# Fitting a helical minibinder to a bacterial radical SAM protein

The site addressed here, on a bacterial radical SAM core domain-containing protein, posed a problem of mixed chemistry. Its largely helical surface placed leucine and phenylalanine side chains beside acidic and basic ones, so a partner had to cover nonpolar groups while accommodating nearby charges. Every structure and binding outcome described here was computed, and none was measured.

Target sequence: MCNIWQKCDHSGEILPEAYEKLPQSLLHINITGGEPFLREDLVEIAAAIIRRCPNADIIISTNGFAVDLIKEKVRRILELSARISVAISMDGIGEKHNSIRGVANGYNRSLAAITSLKAMGVKLKIAFTLGNYNARELQAVYELADFFGLEFSLALIHSSENYFSKYNEIIRSRDMENAIFWLIQKELKTNNYKRWGRAYFAYGVSEFLKKGKRILPDYSGILNIFIDPCGNIYPNNVSDKPIGRLENLEDGFNNLESANKKNWMMCTARAAIKKHWIRAGWWILWNK

Starting 63-residue binder: MAELRRELDELLAAAPNMPPIDSIEQLHQIHRRYVVPTGDPEARRAVDEALDILSAEAERRSQ

Folding the sequences together gives this model.
Amino acid sequence: MCNIWQKCDHSGEILPEAYEKLPQSLLHINITGGEPFLREDLVEIAAAIIRRCPNADIIISTNGFAVDLIKEKVRRILELSARISVAISMDGIGEKHNSIRGVANGYNRSLAAITSLKAMGVKLKIAFTLGNYNARELQAVYELADFFGLEFSLALIHSSENYFSKYNEIIRSRDMENAIFWLIQKELKTNNYKRWGRAYFAYGVSEFLKKGKRILPDYSGILNIFIDPCGNIYPNNVSDKPIGRLENLEDGFNNLESANKKNWMMCTARAAIKKHWIRAGWWILWNK
Amino acid sequence: MAELRRELDELLAAAPNMPPIDSIEQLHQIHRRYVVPTGDPEARRAVDEALDILSAEAERRSQ
């Protein structure tokens, strides 16, 4: 799995063609950052990725606020590949979302983006980033995703100077534990094995909150990588030190042991869950 | 179901005279009242059909 692009504040941004250096074997590519749709060359970047990794599923993560811009660029990217999806961030319902994001009318803008993109037929997800300040919103956002018939994706807020732009302290709370437990039970009660996998991921979130440790080994830099807008390669998006450069990818990686292993994000967990599928499977059977 | 269909009919009749996002949010609240607590497949289908109608109206008015 490869996470590409954080909003770049540096003058040294690489050209779209540089992404043709990606490993061709990538199956999952997440384009993210501050707001990818504000980047003028996003469609050209997507085109280069599609040419290099034609079998990869591409997810573009967005806040959903620039509705017309998102619509226009998604339309152009869909002309290049049907293997794209859009993940729209929702931190709560209505004014709670607006307050958290600091954007007036942001919730209604994101609803308009969902409605328009759904009409285009692009695959959509709602992404919820769990913190102590919005734990009570999880059920309502899950039910909003259900109303639209969309996948609900959970993330836990993490600290990183490179990706999250500020220090976010993870404060364990009863509300967070209750929200995660509700989600686990909801997903396990289904007959859908992909939702059972998401229940296991949510269990990993709960254990990380309790113990500060991953429930599975971290394969950052081995099974997943993160690439910043300047072409630096990191083991994950919470690591401070690069392990290589995109233009020199075939030279291998350095400093893999410097990877920040204090994380439980879908980008680092997906590969670990697939590698340890028996352990995940036993937990699912025991807890169903 | 009679109450749900009455509320849906009222919403669909009023939708052309309100902002499209407001009509979709009202349908979301109807979903929360009638579909979430019961899991009733018929109620779900009725809400899904209304969502398709309101979404098509919203897209037409944005053009």
């Amino acid at each position: 799995m490869c996470n590409i692009w954080q909003k770049c504040d540096h003058s040294g941004e690489i050209l779209p063609e540089a992404y043709e250096k990606l490993p061709q074997s990538l199956l999952h590519i997440n384009i993210t950052g501050g707001e990818p749709f504000l980047r003028e060359d996003l469609v050209e970047i997507a085109a280069a990725i599609i040419r290099r990794c034609p079998n990869a599923d591409i997810i573009i993560s967005t806040n959903g606020f620039a509705v017309d811009l998102i619509k226009e660029k998604v339309r152009r990217i869909l002309e290049l590949s049907a293997r794209i999806s859009v993940a729209i961030s929702m931190d709560g319902i209505g004014e709670k979302h607006n307050s958290i994001r600091g954007v007036a009318n942001g919730y209604n803008r994101s609803l308009a983006a969902i409605t328009s993109l759904k009409a285009m037929g692009v695959k959509l997800k709602i992404a919820f980033t769990l913190g102590n300040y919005n734990a009570r919103e999880l059920q309502a956002v899950y039910e909003l995703a259900d109303f639209f018939g969309l996948e609900f994706s959970l993330a836990l807020i993490h600290s990183s100077e490179n990706y999250f732009s500020k220090y976010n302290e993870i404060i364990r709370s009863r509300d967070m534990e209750n929200a995660i437990f509700w989600l686990i039970q909801k997903e396990l009660k289904t007959n859908n094995y992909k939702r059972w996998g998401r229940a296991y991921f949510a269990y990993g979130v709960s254990e990380f909150l309790k113990k500060g440790k991953r429930i599975l080994p971290d394969y950052s830099g081995i099974l997943n990588i993160f690439i910043d807008p300047c072409g630096n390669i990191y083991p994950n998006n919470v690591s401070d030190k690069p392990i290589g450069r995109l233009e020199n990818l075939e030279d291998g990686f350095n400093n893999l042991e410097s990877a920040n292993k204090k994380n439980w994000m879908m980008c680092t967990a997906r590969a670990a869950i697939k590698k340890h599928w028996i352990r995940a499977g036993w937990w699912i059977l025991w807890n169903k | 179901m009679a109450e749900l269909r009455r509320e849906l009919d009222e919403l669909l009749a009023a939708a052309p005279n309100m902002p499209p996002i407001d009509s979709i949010e009202q349908l979301h609240q109807i979903h929360r009242r009638y579909v979430v607590p019961t899991g009733d497949p018929e109620a779900r289908r009725a809400v899904d059909e209304a969502l398709d109608i309101l979404s098509a109206e919203a897209e037409r008015r944005s053009q």

From the binder's second helix, Ile21, Ile24, Leu27, His28 and His31 lay along a target surface that included Leu111, Thr115, Leu144, Phe147 and Phe148. From its third helix, Val47 and Leu51 also met Phe147, while Arg44 paired with the target's Asp146. Each round modified the current lead, initially this design, and all swaps refer to binder positions.

## Round 1: E25W

With E25W, predicted binding was much weaker. Glu25, in the second helix, had only grazed the target's Tyr107 and Leu111, and tryptophan found no stable contact. Neighbouring contacts shifted, with Ile21 losing the target's Ala112, but these small changes did not clearly explain the drop.

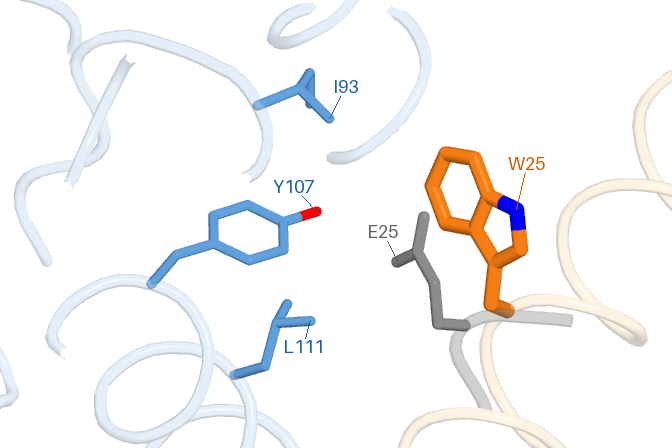
E25W near target Ile93, Tyr107 and Leu111, with the old side chain gray, the new one orange and target residues blue. The close-ups each come from a single predicted structure, whose polar contacts are dashed; a bond that most other predictions lack is treated as absent in the text.

## Round 2: I24A and H31Y

The pair I24A and H31Y scored far below the current lead. Ile24 had rested against the target's Thr115 and Phe148, while His31 had hydrogen-bonded to Asp146 and touched Phe147. The variant could not be placed reliably. Removing nonpolar bulk at position 24 was a plausible cause, although the tyrosine could also have contributed.

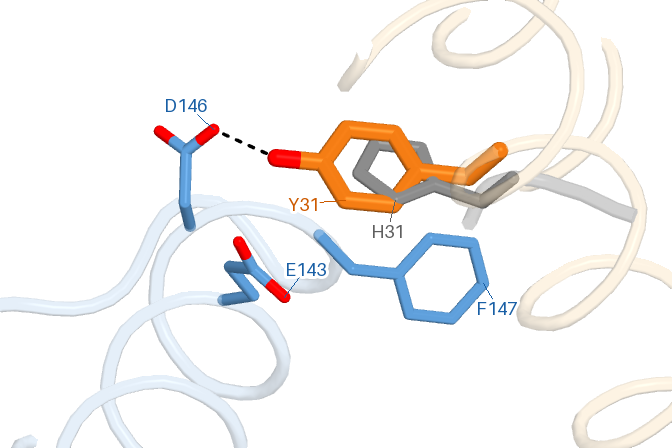
H31Y beside target Glu143, Asp146 and Phe147.

## Round 3: H31F

H31F was predicted to bind better and became the current lead. Phenylalanine gave up the histidine's hydrogen bond to target Asp146 and instead lay against both Asp146 and Phe147. A larger, nonpolar ring next to Phe147 was apparently worth more than the polar interaction it replaced.

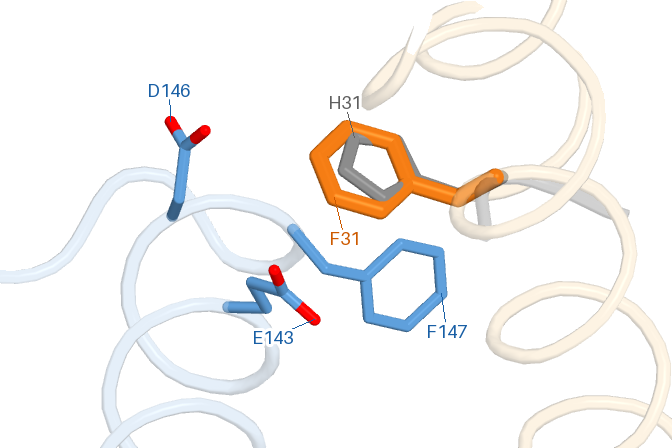
H31F with target Glu143, Asp146 and Phe147.

## Round 4: R44Y and S55H

Together, R44Y and S55H came out far behind in the prediction. In the third helix, Arg44 had formed a salt bridge with target Asp146 and a hydrogen bond to its backbone, whereas Ser55 had merely brushed Thr115. No dependable binding arrangement emerged. Tyrosine could not supply arginine's charge, but its effect was inseparable from that of the histidine.

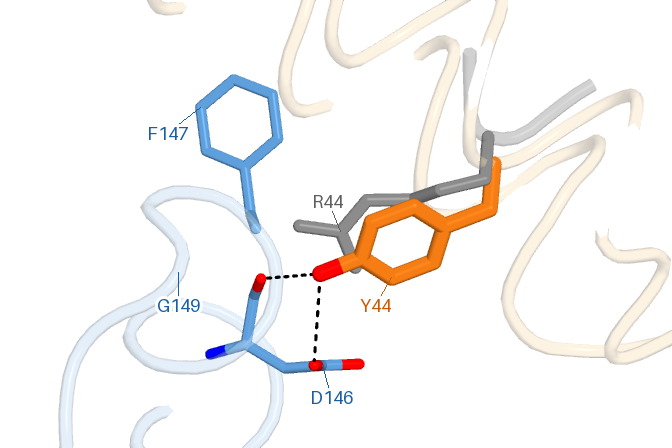
R44Y near target Asp146, Phe147 and Gly149.

## Round 5: I21L and R44Q

Combining I21L with R44Q was expected to reduce affinity sharply. Leu21 retained the target's Leu111 and Ala112 but lost Asn108, and neutral Gln44 hardly reached Asp146. A new contact between binder Ile24 and target Phe147 evidently did not compensate. Either swap could have been responsible, though the lost salt bridge was the more conspicuous change.

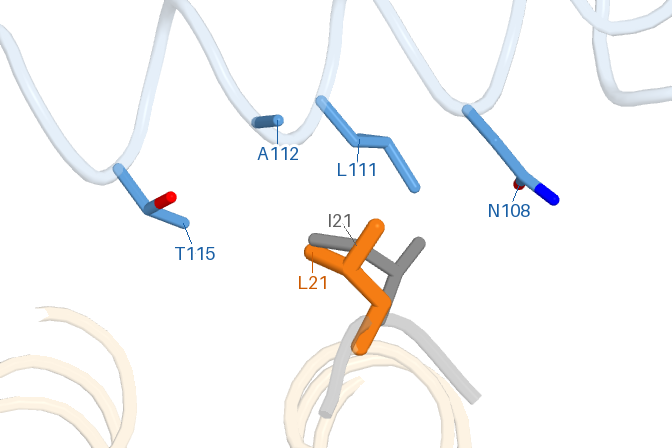
I21L against target Asn108, Leu111, Ala112 and Thr115.

## Round 6: F31A and E59R

The variant carrying F31A and E59R was predicted to bind far worse. Ala31 still touched target Phe147 but no longer covered Asp146. Near the end of the third helix, Glu59 had formed a salt bridge with target Lys71, whereas arginine settled against Ala119. Ring packing and a charge pair disappeared together, leaving their separate costs unknown.

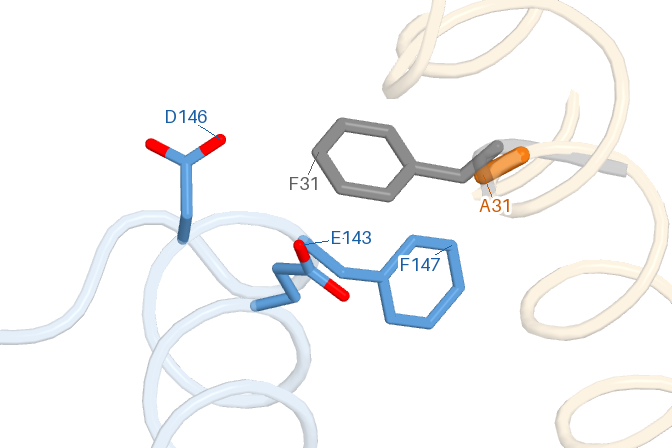
F31A beside target Glu143, Asp146 and Phe147.

## Round 7: H28F

On its own, H28F scored far below the current lead. His28 had sat against the target's Leu144 and Phe147, but the modelled binder now adopted a different pose, with Phe28 on Trp277 and Ile278. In this sequence, the more hydrophobic ring apparently failed to hold the original site.

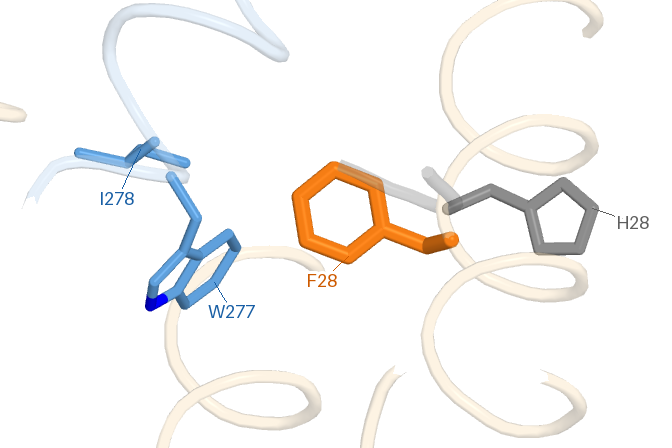
H28F near target Trp277 and Ile278, with the old binder superimposed on the new pose.

## Round 8: R44M

Predicted binding was much weaker with R44M. Methionine only skimmed target Asp146 and Phe147, replacing neither the salt bridge nor the backbone hydrogen bond. This single swap suggested that a long, flexible side chain was insufficient without arginine's charged, hydrogen-donating tip, consistent with the tyrosine and glutamine variants.

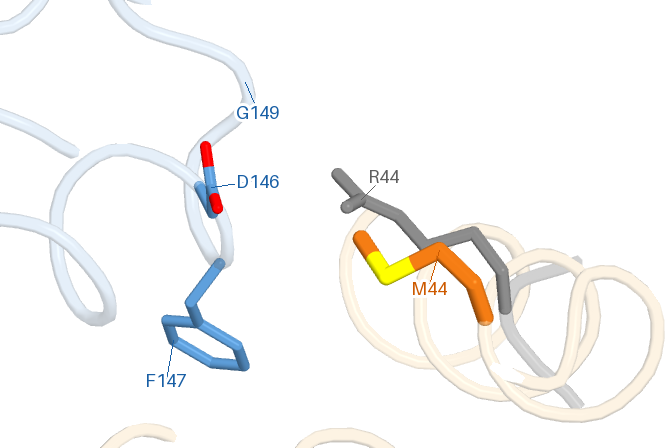
R44M near target Asp146, Phe147 and Gly149.

## Round 9: L51R

L51R was predicted to bind worse. Arginine preserved the leucine's packing against target Phe147 and Phe148 and added a hydrogen bond to the Phe147 backbone. However, it also brought a positive charge close to target Lys118. Repulsion, or the cost of placing a charge against aromatic rings and away from water, may have outweighed the new bond.

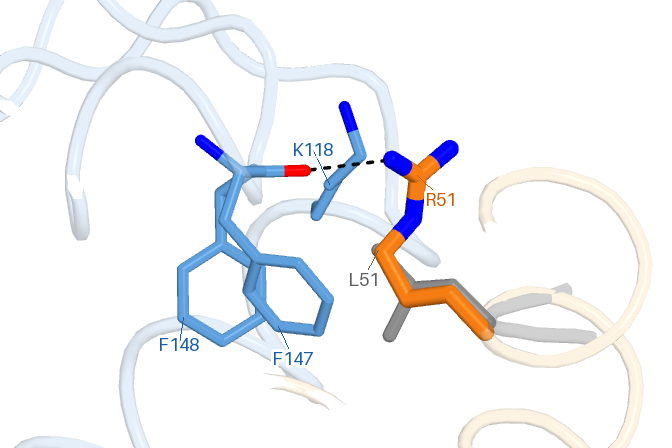
L51R among target Lys118, Phe147 and Phe148.

## Round 10: I21M and H28F

I21M with H28F came out ahead in the prediction, and both swaps joined H31F in the current lead. Met21 kept the isoleucine's contacts with target Asn108, Leu111 and Ala112. Phe28 stayed on Leu144 and Phe147 and extended to Ile93 and Glu143, while binder Arg32 gained contact with target Ala140.

The same phenylalanine had accompanied a change of pose in round 7, so its value depended on position 21. Flexible methionine may have allowed the helix to seat the larger ring, but I21M was never tested alone.

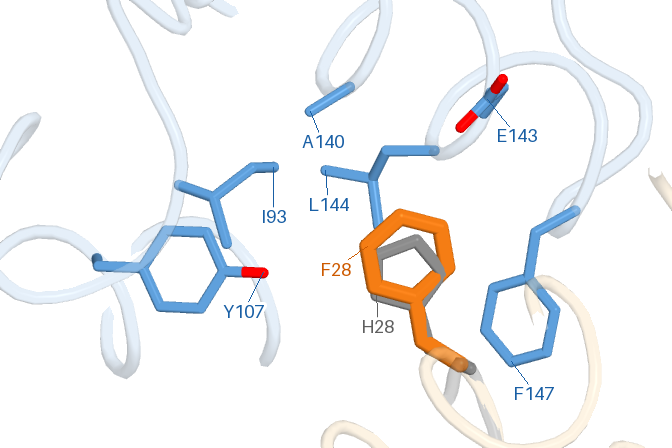
H28F surrounded by target Ile93, Tyr107, Ala140, Glu143, Leu144 and Phe147.

## Round 11: I24F and V36R

Introducing I24F and V36R was expected to reduce affinity greatly. Phe24 kept target Thr115 but lost Phe148, and binder Glu59 lost its hydrogen bond to target Ser116. Arg36 retained the valine's contact with Glu143 and formed salt bridges to Glu143 and Asp146, although it also approached target Lys186. A poorly fitting ring or charge repulsion could have offset those gains.

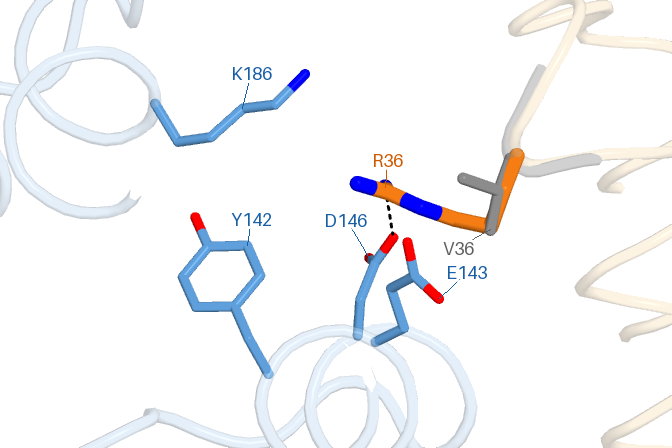
V36R near target Tyr142, Glu143, Asp146 and Lys186.

## Round 12: L27I and E59Q

L27I with E59Q scored about level with the current lead, and neither swap was retained. Ile27 met target Phe147 as leucine had. Gln59 lost the salt bridge to Lys71 and the hydrogen bond to Ser116, resting instead against Ser116 and Ala119. Unless the swaps offset each other, these polar interactions contributed little, which pointed to F31A or the introduced arginine as the difficulty in round 6.

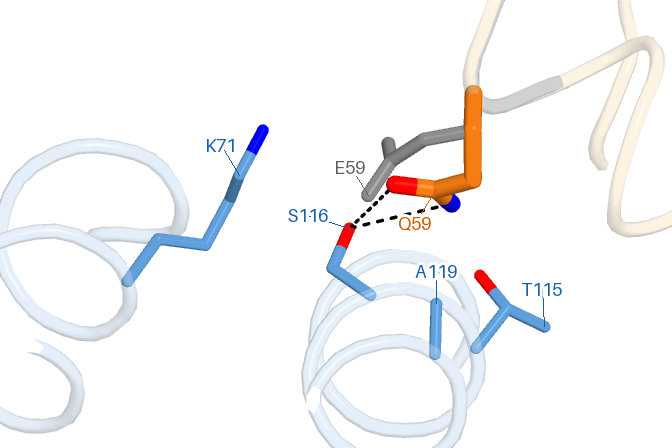
E59Q near target Lys71, Thr115, Ser116 and Ala119.

## Round 13: D22H and L51E

With D22H and L51E, the design fell far behind in the prediction. Asp22 had only lightly touched target Asn108, whereas Leu51 had covered Phe147 and Phe148. The pose changed, and neither replacement made a lasting contact. Glutamate's poor match to the aromatic pair was the likelier cause, in keeping with L51R, though it was not isolated.

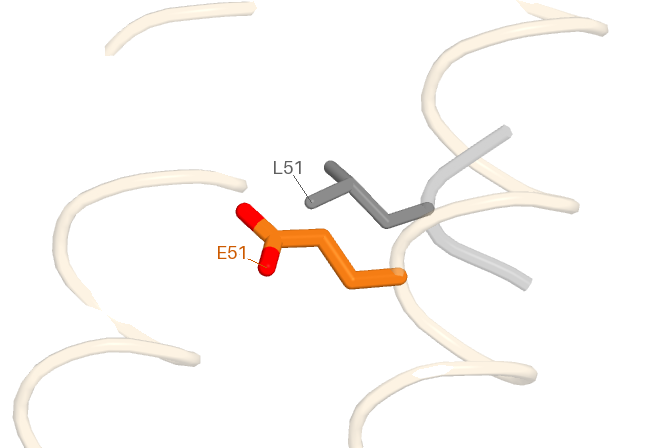
L51E with the old binder superimposed on the new pose, where no target residue is close enough to be drawn.

## Round 14: F28L

F28L was predicted to bind far worse. Phe28 had spanned target Ile93, Glu143, Leu144 and Phe147, but the leucine variant moved to another pose, with Leu28 against Trp277. Hydrophobicity alone therefore seemed insufficient, and a broad, flat ring probably filled this space better.

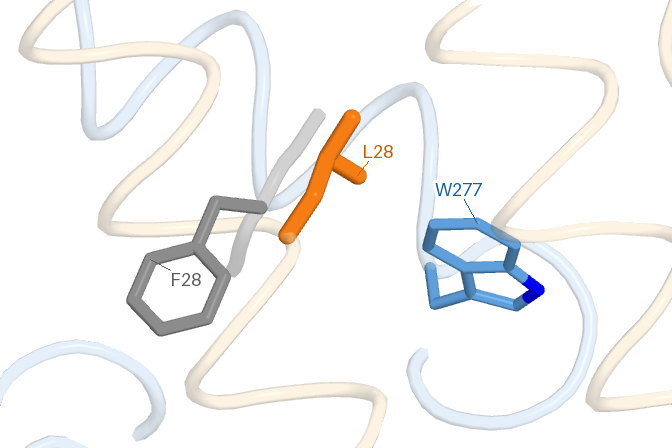
F28L near target Trp277, with the old binder superimposed on the new pose.

## The resulting design and what the target favored

The best design was that of round 10, carrying I21M, H28F and H31F. It scored far above the starting binder, and its interface was predicted with confidence.

Final binder sequence: MAELRRELDELLAAAPNMPPMDSIEQLFQIFRRYVVPTGDPEARRAVDEALDILSAEAERRSQ

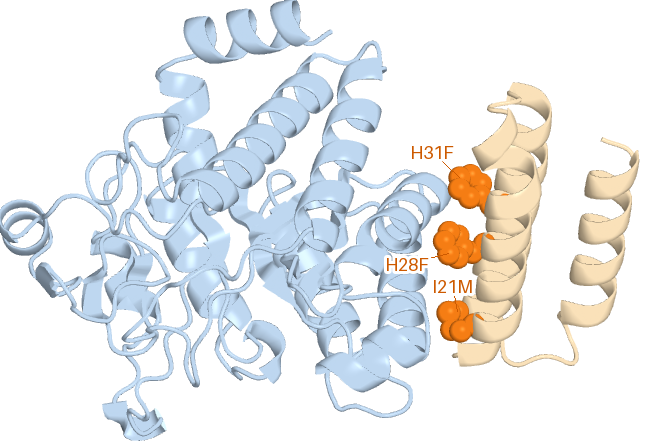
The final complex, with the target pale blue, the binder pale orange and side chains that differ from the start shown as orange spheres.

The predictions favored nonpolar coverage of the target's Phe147 by binder Leu27, Phe28, Phe31, Val47 and Leu51, with Ile24 and Leu51 covering Phe148. Phenylalanine suited position 31, and suited position 28 when Met21 lay over the target's Leu111. Among polar contacts, the clearest preference was for Arg44 against target Asp146, whereas the charge of Glu59 appeared dispensable.

The computed outcomes argued against removing Arg44, placing a charge at position 51, shrinking Phe28 to leucine or putting tryptophan at position 25, where the final glutamate hydrogen-bonded to target Tyr107. On weaker evidence from paired swaps, they also favored keeping a medium-sized aliphatic side chain at position 24 and the ring at position 31.